The surface covered here combines a valine-rich β-strand, a short loop and largely polar stretches of helix. It belongs to a coil containing protein from unclassified Caudoviricetes, possibly one domain of it, and the binder is a 92-residue minibinder. All structures and changes in binding described here are predictions, not measurements.

Target sequence: MKVEELLKQKASIESKIGSIDRAIHQLEAHSPVTVTVEVYANGGSNRSELSVEDVITAQNSRKTKLEEALEPINKKLDAIELMLNS

Starting binder sequence: SSRTVRLRQRVVNDAGETVRVTVDVDEEFLRALAREYPDESSVEIPLLSIAGVDISLVVEFENGRPKAVELWLVTEDGEEHYSEVEVELDDD

Predicted structure:
């Protein structure tokens, strides 16, 4: 729980969110990318074909999870700042 | 016309599952990226995370034109795998 580590975690998450925002902008502005993912495990496989809309939806979901990860980090930083100023 | 560039790569995720990814990219998308980033040597387009694998594209430019496309798969423990296709797009 060092402040330095929290700030580094926060900066890393914010950088990832920025990269996602740029990717969504490009995908919305320009044209289709199609992604097919095949997962092979015991006794079978699972195949997904994703449109650009599916990719954008997945990136928005990833962004939401990153924003949720920021909440506890910001809460800890706020609490530390409050303790130091009281 | 819907000419595409196809990239394929695979990786084993942390659960021991083989994840095989195929990405088809329209050539028009590559041209649009080159026009939007005329001073860049490359641009990274993260696509999604699925089955413990981060999937992204890197588009390389030379003289403001698409030169190559790379498909990158990165596992949660940081193991990186990629493939690359060189491109020669038709000019108008």
């Amino acid at each position: 729980m060092k402040v330095e580590e929290l700030l580094k975690q926060k900066a890393s998450i914010e950088s990832k969110i920025g990269s996602i925002d740029r990717a969504i902008h490009q995908l919305e502005a320009h044209s289709p990318v199609t992604v097919t993912v095949e997962v092979y495990a015991n006794g079978g496989s699972n195949r997904s074909e994703l449109s650009v809309e599916d990719v954008i939806t997945a990136q928005n979901s990833r962004k939401t999870k990153l924003e949720e990860a920021l909440e506890p980090i910001n809460k800890k930083l706020d609490a530390i700042e409050l303790m130091l100023n009281s | 016309s819907s000419r595409t560039v196809r990239l394929r790569q695979r990786v084993v995720n942390d659960a021991g599952e083989t994840v095989r990814v195929t990405v088809d990219v329209d050539e028009e998308f590559l041209r649009a990226l080159a026009r939007e980033y005329p001073d860049e040597s490359s641009v990274e387009i993260p696509l999604l995370s699925i089955a413990g694998v981060d999937i992204s594209l890197v588009v390389e430019f030379e003289n403001g034109r698409p030169k190559a496309v790379e498909l990158w798969l990165v596992t949660e423990d940081g193991e990186e795998h990629y493939s690359e296709v060189e491109v020669e797009l038709d000019d108008d």

The first step is V19→I, in the binder's second strand. The starting design is the current lead and cannot be placed reliably on the target, so its residues have no known contacts. Predicted affinity stays about the same. I19 rests against target V39, but one extra methyl group seems insufficient here.

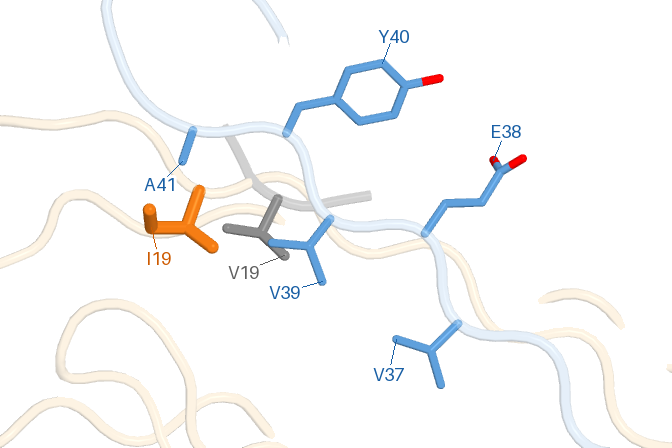
V19→I near target V37 to A41, with the old side chain gray, the new one orange and the target's residues blue. These views use one predicted model apiece and draw its polar contacts as dashes; only those that persist from model to model count as bonds in the text.

R20→K replaces the next residue, also without known partners. It is likely about neutral for binding. K20 pairs its backbone with target E38 and lies against target Y40. Both side chains are long and positive, which may explain the similar result.

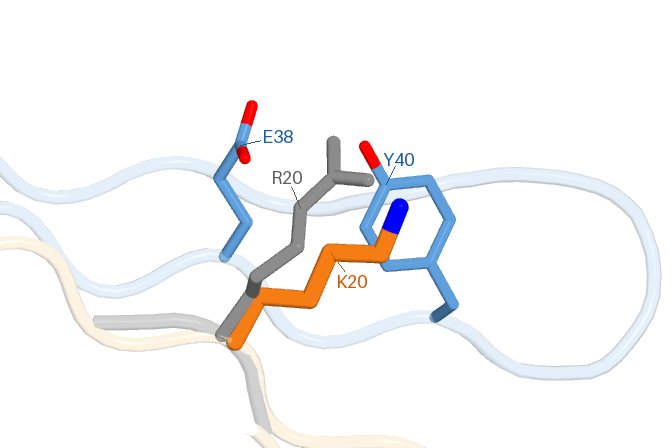
R20→K beside target E38 and Y40.

L48→F puts an aromatic ring in the third strand, where the leucine has no established contacts. Little predicted affinity is gained or lost, and the binding mode remains uncertain.

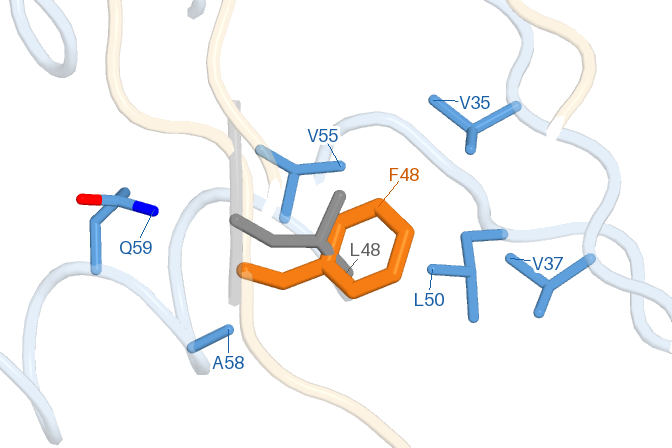
L48→F with target V35, V37, L50 and V55.

A51→V + L57→W enlarges a loop residue and a fourth-strand residue, neither with known partners. Predicted affinity hardly moves, and the model still finds no dependable placement.

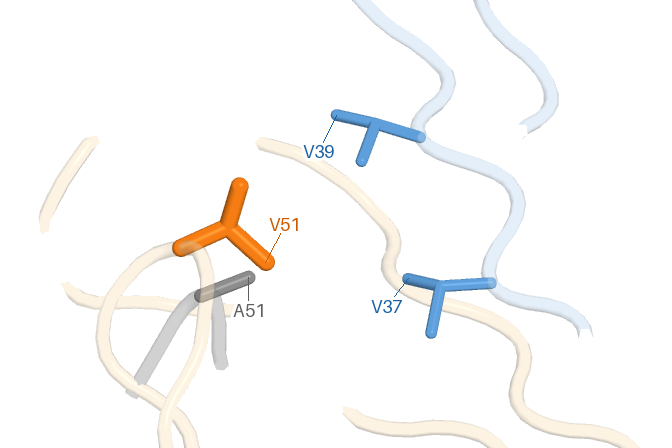
A51→V near target V37 and V39.

L47→I shifts the branch point of a third-strand side chain whose contacts are also unknown. It is likely close to neutral, and the complex remains unresolved.

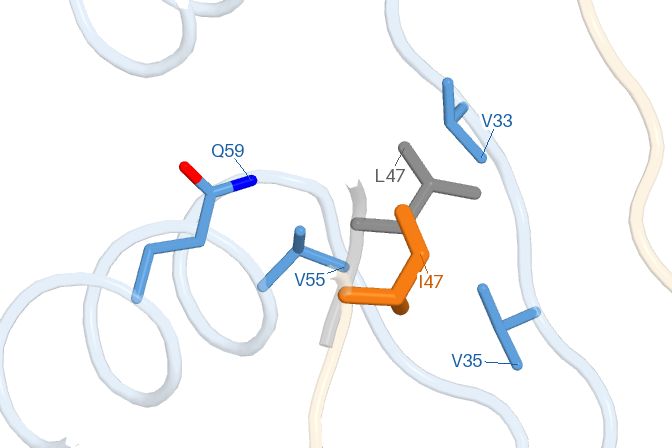
L47→I with target V33, V35, V55 and Q59.

F29→M + P46→L + I50→V alters the first helix and third strand, again with no earlier contacts to compare. Computed affinity is roughly unchanged. M29 meets target V33, the L46 backbone hydrogen-bonds to target Q59, and V50 touches target V37. None of the replacements so far is kept.

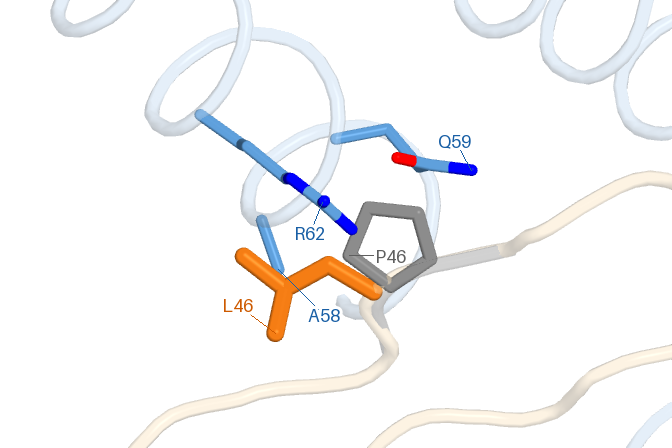
P46→L near target A58, Q59 and R62, with the old binder superimposed on the new pose.

F29→A removes a ring, of unknown contacts, from the first helix. Predicted affinity goes up, and this variant becomes the current lead. A29 nestles against target H30 and P32. A small side chain probably lets the binder's helix approach the target's loop closely.

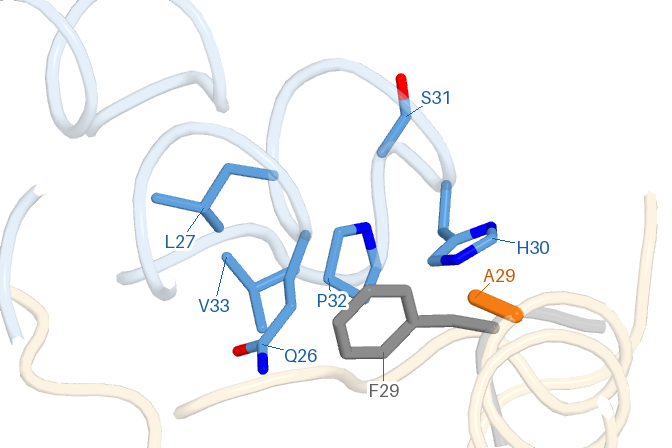
F29→A with target Q26, H30, P32 and V33.

The next step is A32→S + P46→V. Binder A32 touches target H30, while P46 touches target A23 and makes a backbone hydrogen bond to target Q59. The pair is likely beneficial for binding, and both are carried forward. The S32 hydroxyl adds a hydrogen bond to target H30, and V46 keeps the Q59 bond while leaving A23. Binder E36 now meets target H30, and the binder's E44 backbone bonds to target Q26, although binder L33 and L47 lose contacts. Either replacement could contribute.

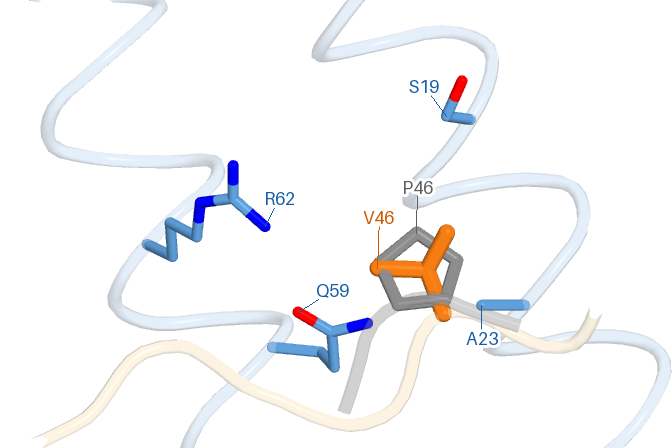
P46→V with target S19, A23, Q59 and R62.

V46→P restores the proline in place of a valine whose backbone bonds to target Q59. Predicted affinity is lost, so valine stays. P46 retains that bond and regains target A23, but the link from binder E44 to target Q26 disappears. Proline may constrain the strand awkwardly, which suggests that valine contributed to the previous gain.

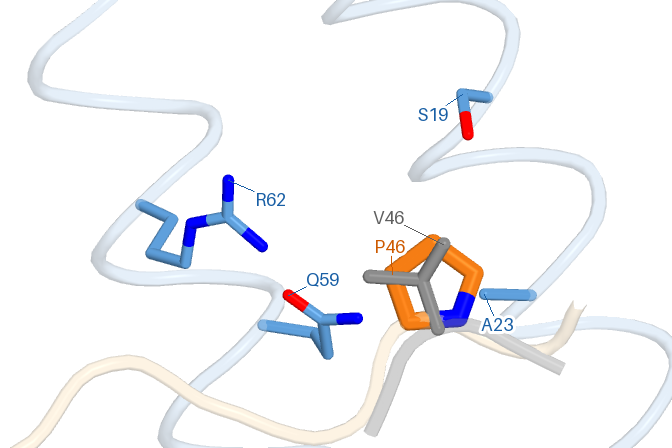
V46→P with target S19, A23, Q59 and R62.

In A29→W + S49→E + D90→P, the alanine sits against target H30 and P32, the serine grazes target R62, and the aspartate has no lasting partner. Predicted affinity goes down, and the current lead stands. W29 reaches target Q26, P32 and V33, but binder S32 and L33 lose their hydrogen bond and packing, respectively, with target H30. Despite its complementary charge, E49 only grazes target R62, and P90 makes no persistent contact. Crowding by tryptophan is plausible, though this step cannot isolate it.

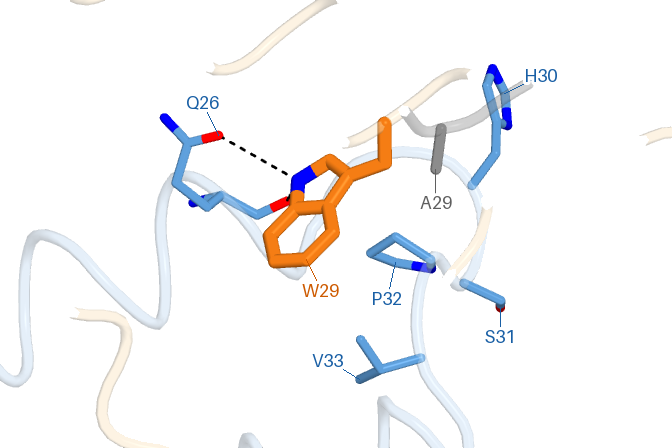
A29→W with target Q26, H30, P32 and V33.

V19→I + D26→K + A51→L comes next. V19 brushes target V37 and E38, D26 pairs its backbone with target P32, and A51 scarcely reaches target V39. The combination is likely beneficial and becomes the current lead. I19 and L51 both press on target V39, while K26 keeps the backbone pairing and adds a hydrogen bond to the backbone of target S31. Binder L48 gains target V55, while binder S32 and I50 lose some packing. Better burial of the exposed valine may help, but the credit cannot be divided, and V19→I alone made little difference in the starting design.

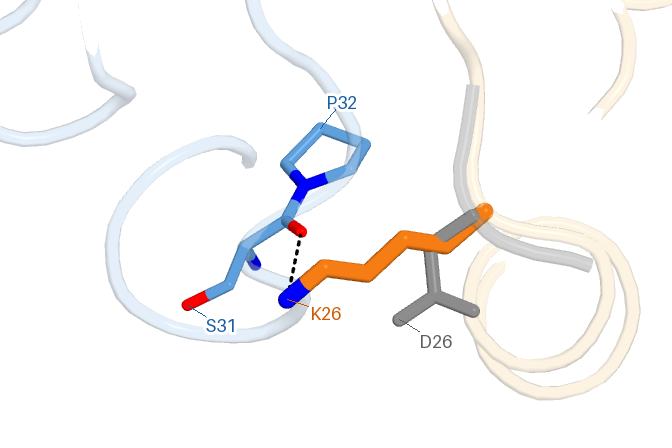
D26→K beside target S31 and P32.

A29→W is now tried alone, replacing the alanine against target H30 and P32. Predicted affinity is lost, and alanine is retained. W29 touches both residues and hydrogen-bonds to target Q26. However, binder S32 and L33 again lose their interactions with target H30, and binder E36 stops packing against target H25. The large ring probably displaces the helix, costing more than it adds.

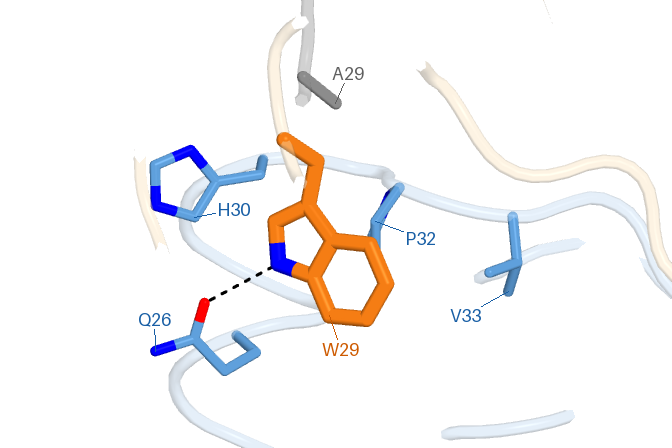
A29→W with target Q26, H30, P32 and V33.

A29→W + N63→D changes the same alanine, still against target H30 and P32, plus a loop asparagine with no regular partner. Predicted affinity falls sharply, and neither is kept. W29 makes the same contacts as before. Binder L33 and E36 again lose packing, and this time the hydrogen bond lost at target H30 is the one from E36. The steeper drop points to N63→D in this combination, but D63 has no lasting target contact to explain it.

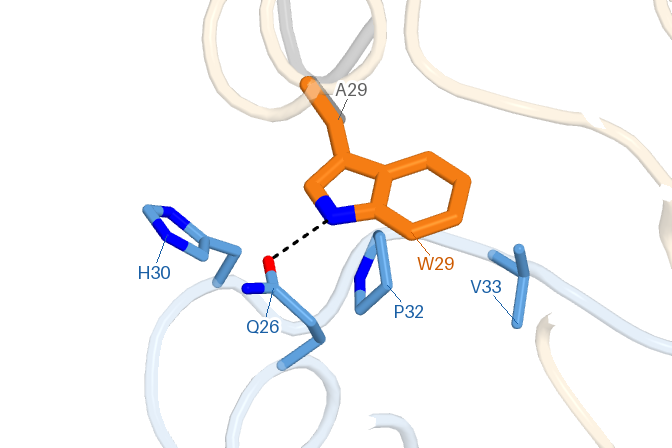
A29→W with target Q26, H30, P32 and V33, with the old binder superimposed on the new pose.

I45→V + V46→P + I50→V reworks the third strand. I45 rests on target Q26, the V46 backbone bonds to target Q59, and I50 has no consistent partner. The set is likely very detrimental and is dropped. The Q26 and Q59 contacts survive, P46 touches target A23 and V50 touches target V37. However, binder E17 and I19 leave target V39, and binder R20 stops packing against target E38. Proline was already unfavorable alone, and the shorter side chains may further unsettle the binder's sheet.

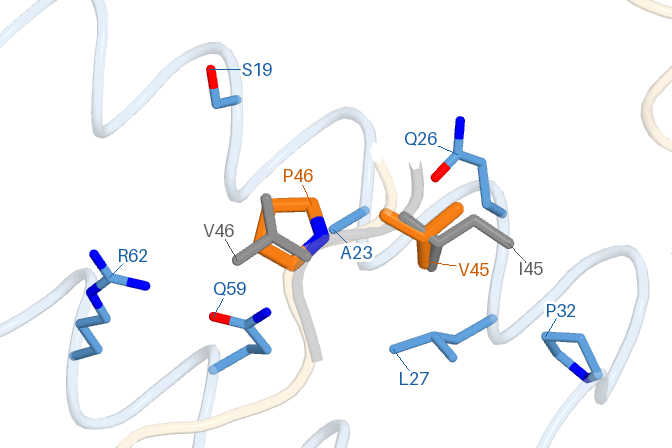
I45→V + V46→P with target A23, Q26, P32 and Q59.

In E44→R + I45→L + L51→N, E44 skims target Q26, I45 rests on it, and L51 covers target V39. Much predicted affinity is lost, so the current lead holds. R44 still only skims target Q26, L45 touches target Q26 and P32, and N51 hardly reaches target V39. Binder K26, L48 and S49 lose contacts with target S31, V55 and R62, respectively. A polar amide is a poor partner for valine, a possible cause among the three.

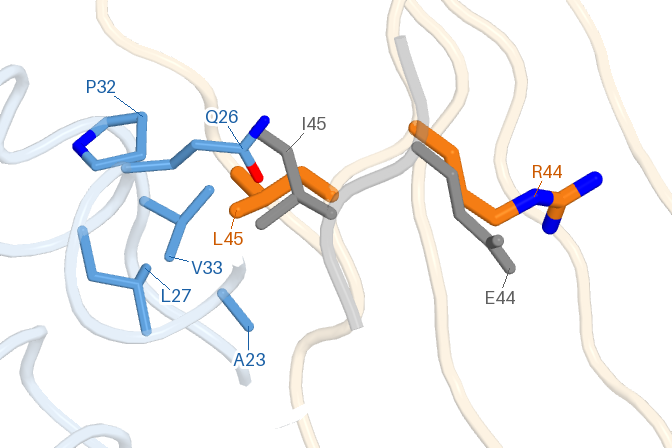
E44→R + I45→L with target A23, Q26, L27 and P32.

I19→L + L33→Y + I45→V changes binder residues lying against target V39, H30 and Q26, respectively. Predicted affinity plunges, and the replacements are discarded. The binder can no longer be placed with confidence, so no new contacts can be assigned. Reshaping three packing sites at once may be too disruptive.

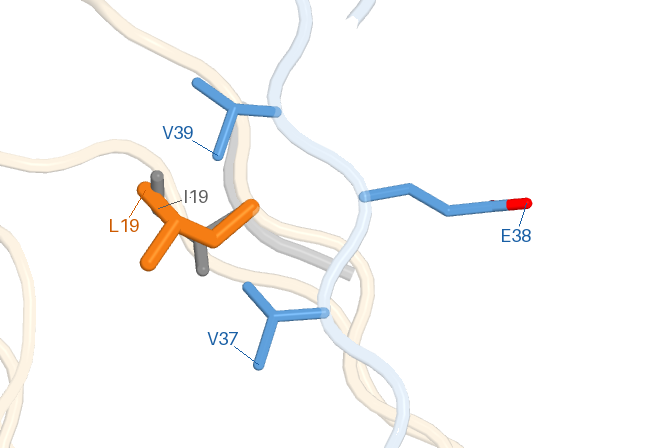
I19→L beside target V37, E38 and V39.

The best design carries V19→I + D26→K + F29→A + A32→S + P46→V + A51→L. It has a confidently modelled interface and is predicted to bind far better than the start.

Final binder sequence: SSRTVRLRQRVVNDAGETIRVTVDVKEEALRSLAREYPDESSVEIVLLSILGVDISLVVEFENGRPKAVELWLVTEDGEEHYSEVEVELDDD

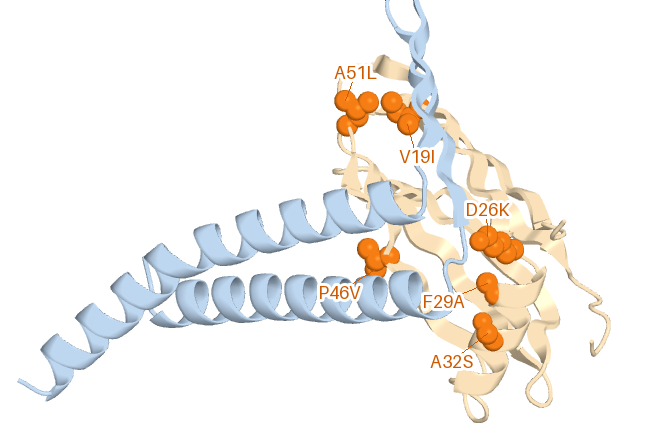
The whole final complex, with the target pale blue, the binder pale orange and side chains that differ from the start as orange spheres.

The predictions favor a binder that pairs along the target's strand, with binder T18, R20, T22, D24 and K26 making backbone hydrogen bonds to target Y40, E38, T36, T34 and P32. Hydrophobic side chains cover that strand and its surroundings: binder I19 and L51 on target V39, V23 on target V33 and V35, and L48 on target V35, L50 and V55. Binder R20 supplies a positive charge opposite target E38.

Near target H30 and P32, they favor a small residue at binder position 29, as in the best design's alanine. Beside it, binder L33 packs against target H30, and polar binder S32, E36 and Y37 hydrogen-bond to the target's H25, Q26 and H30 cluster. In the third strand, binder I45 rests on target Q26, and the V46 and L47 backbones bond to target Q59.

The clearest things to avoid are a bulky ring at binder position 29 and proline at 46. Asparagine at 51, valine at 45 and aspartate at 63 are also suspect, though each was tried only alongside other replacements.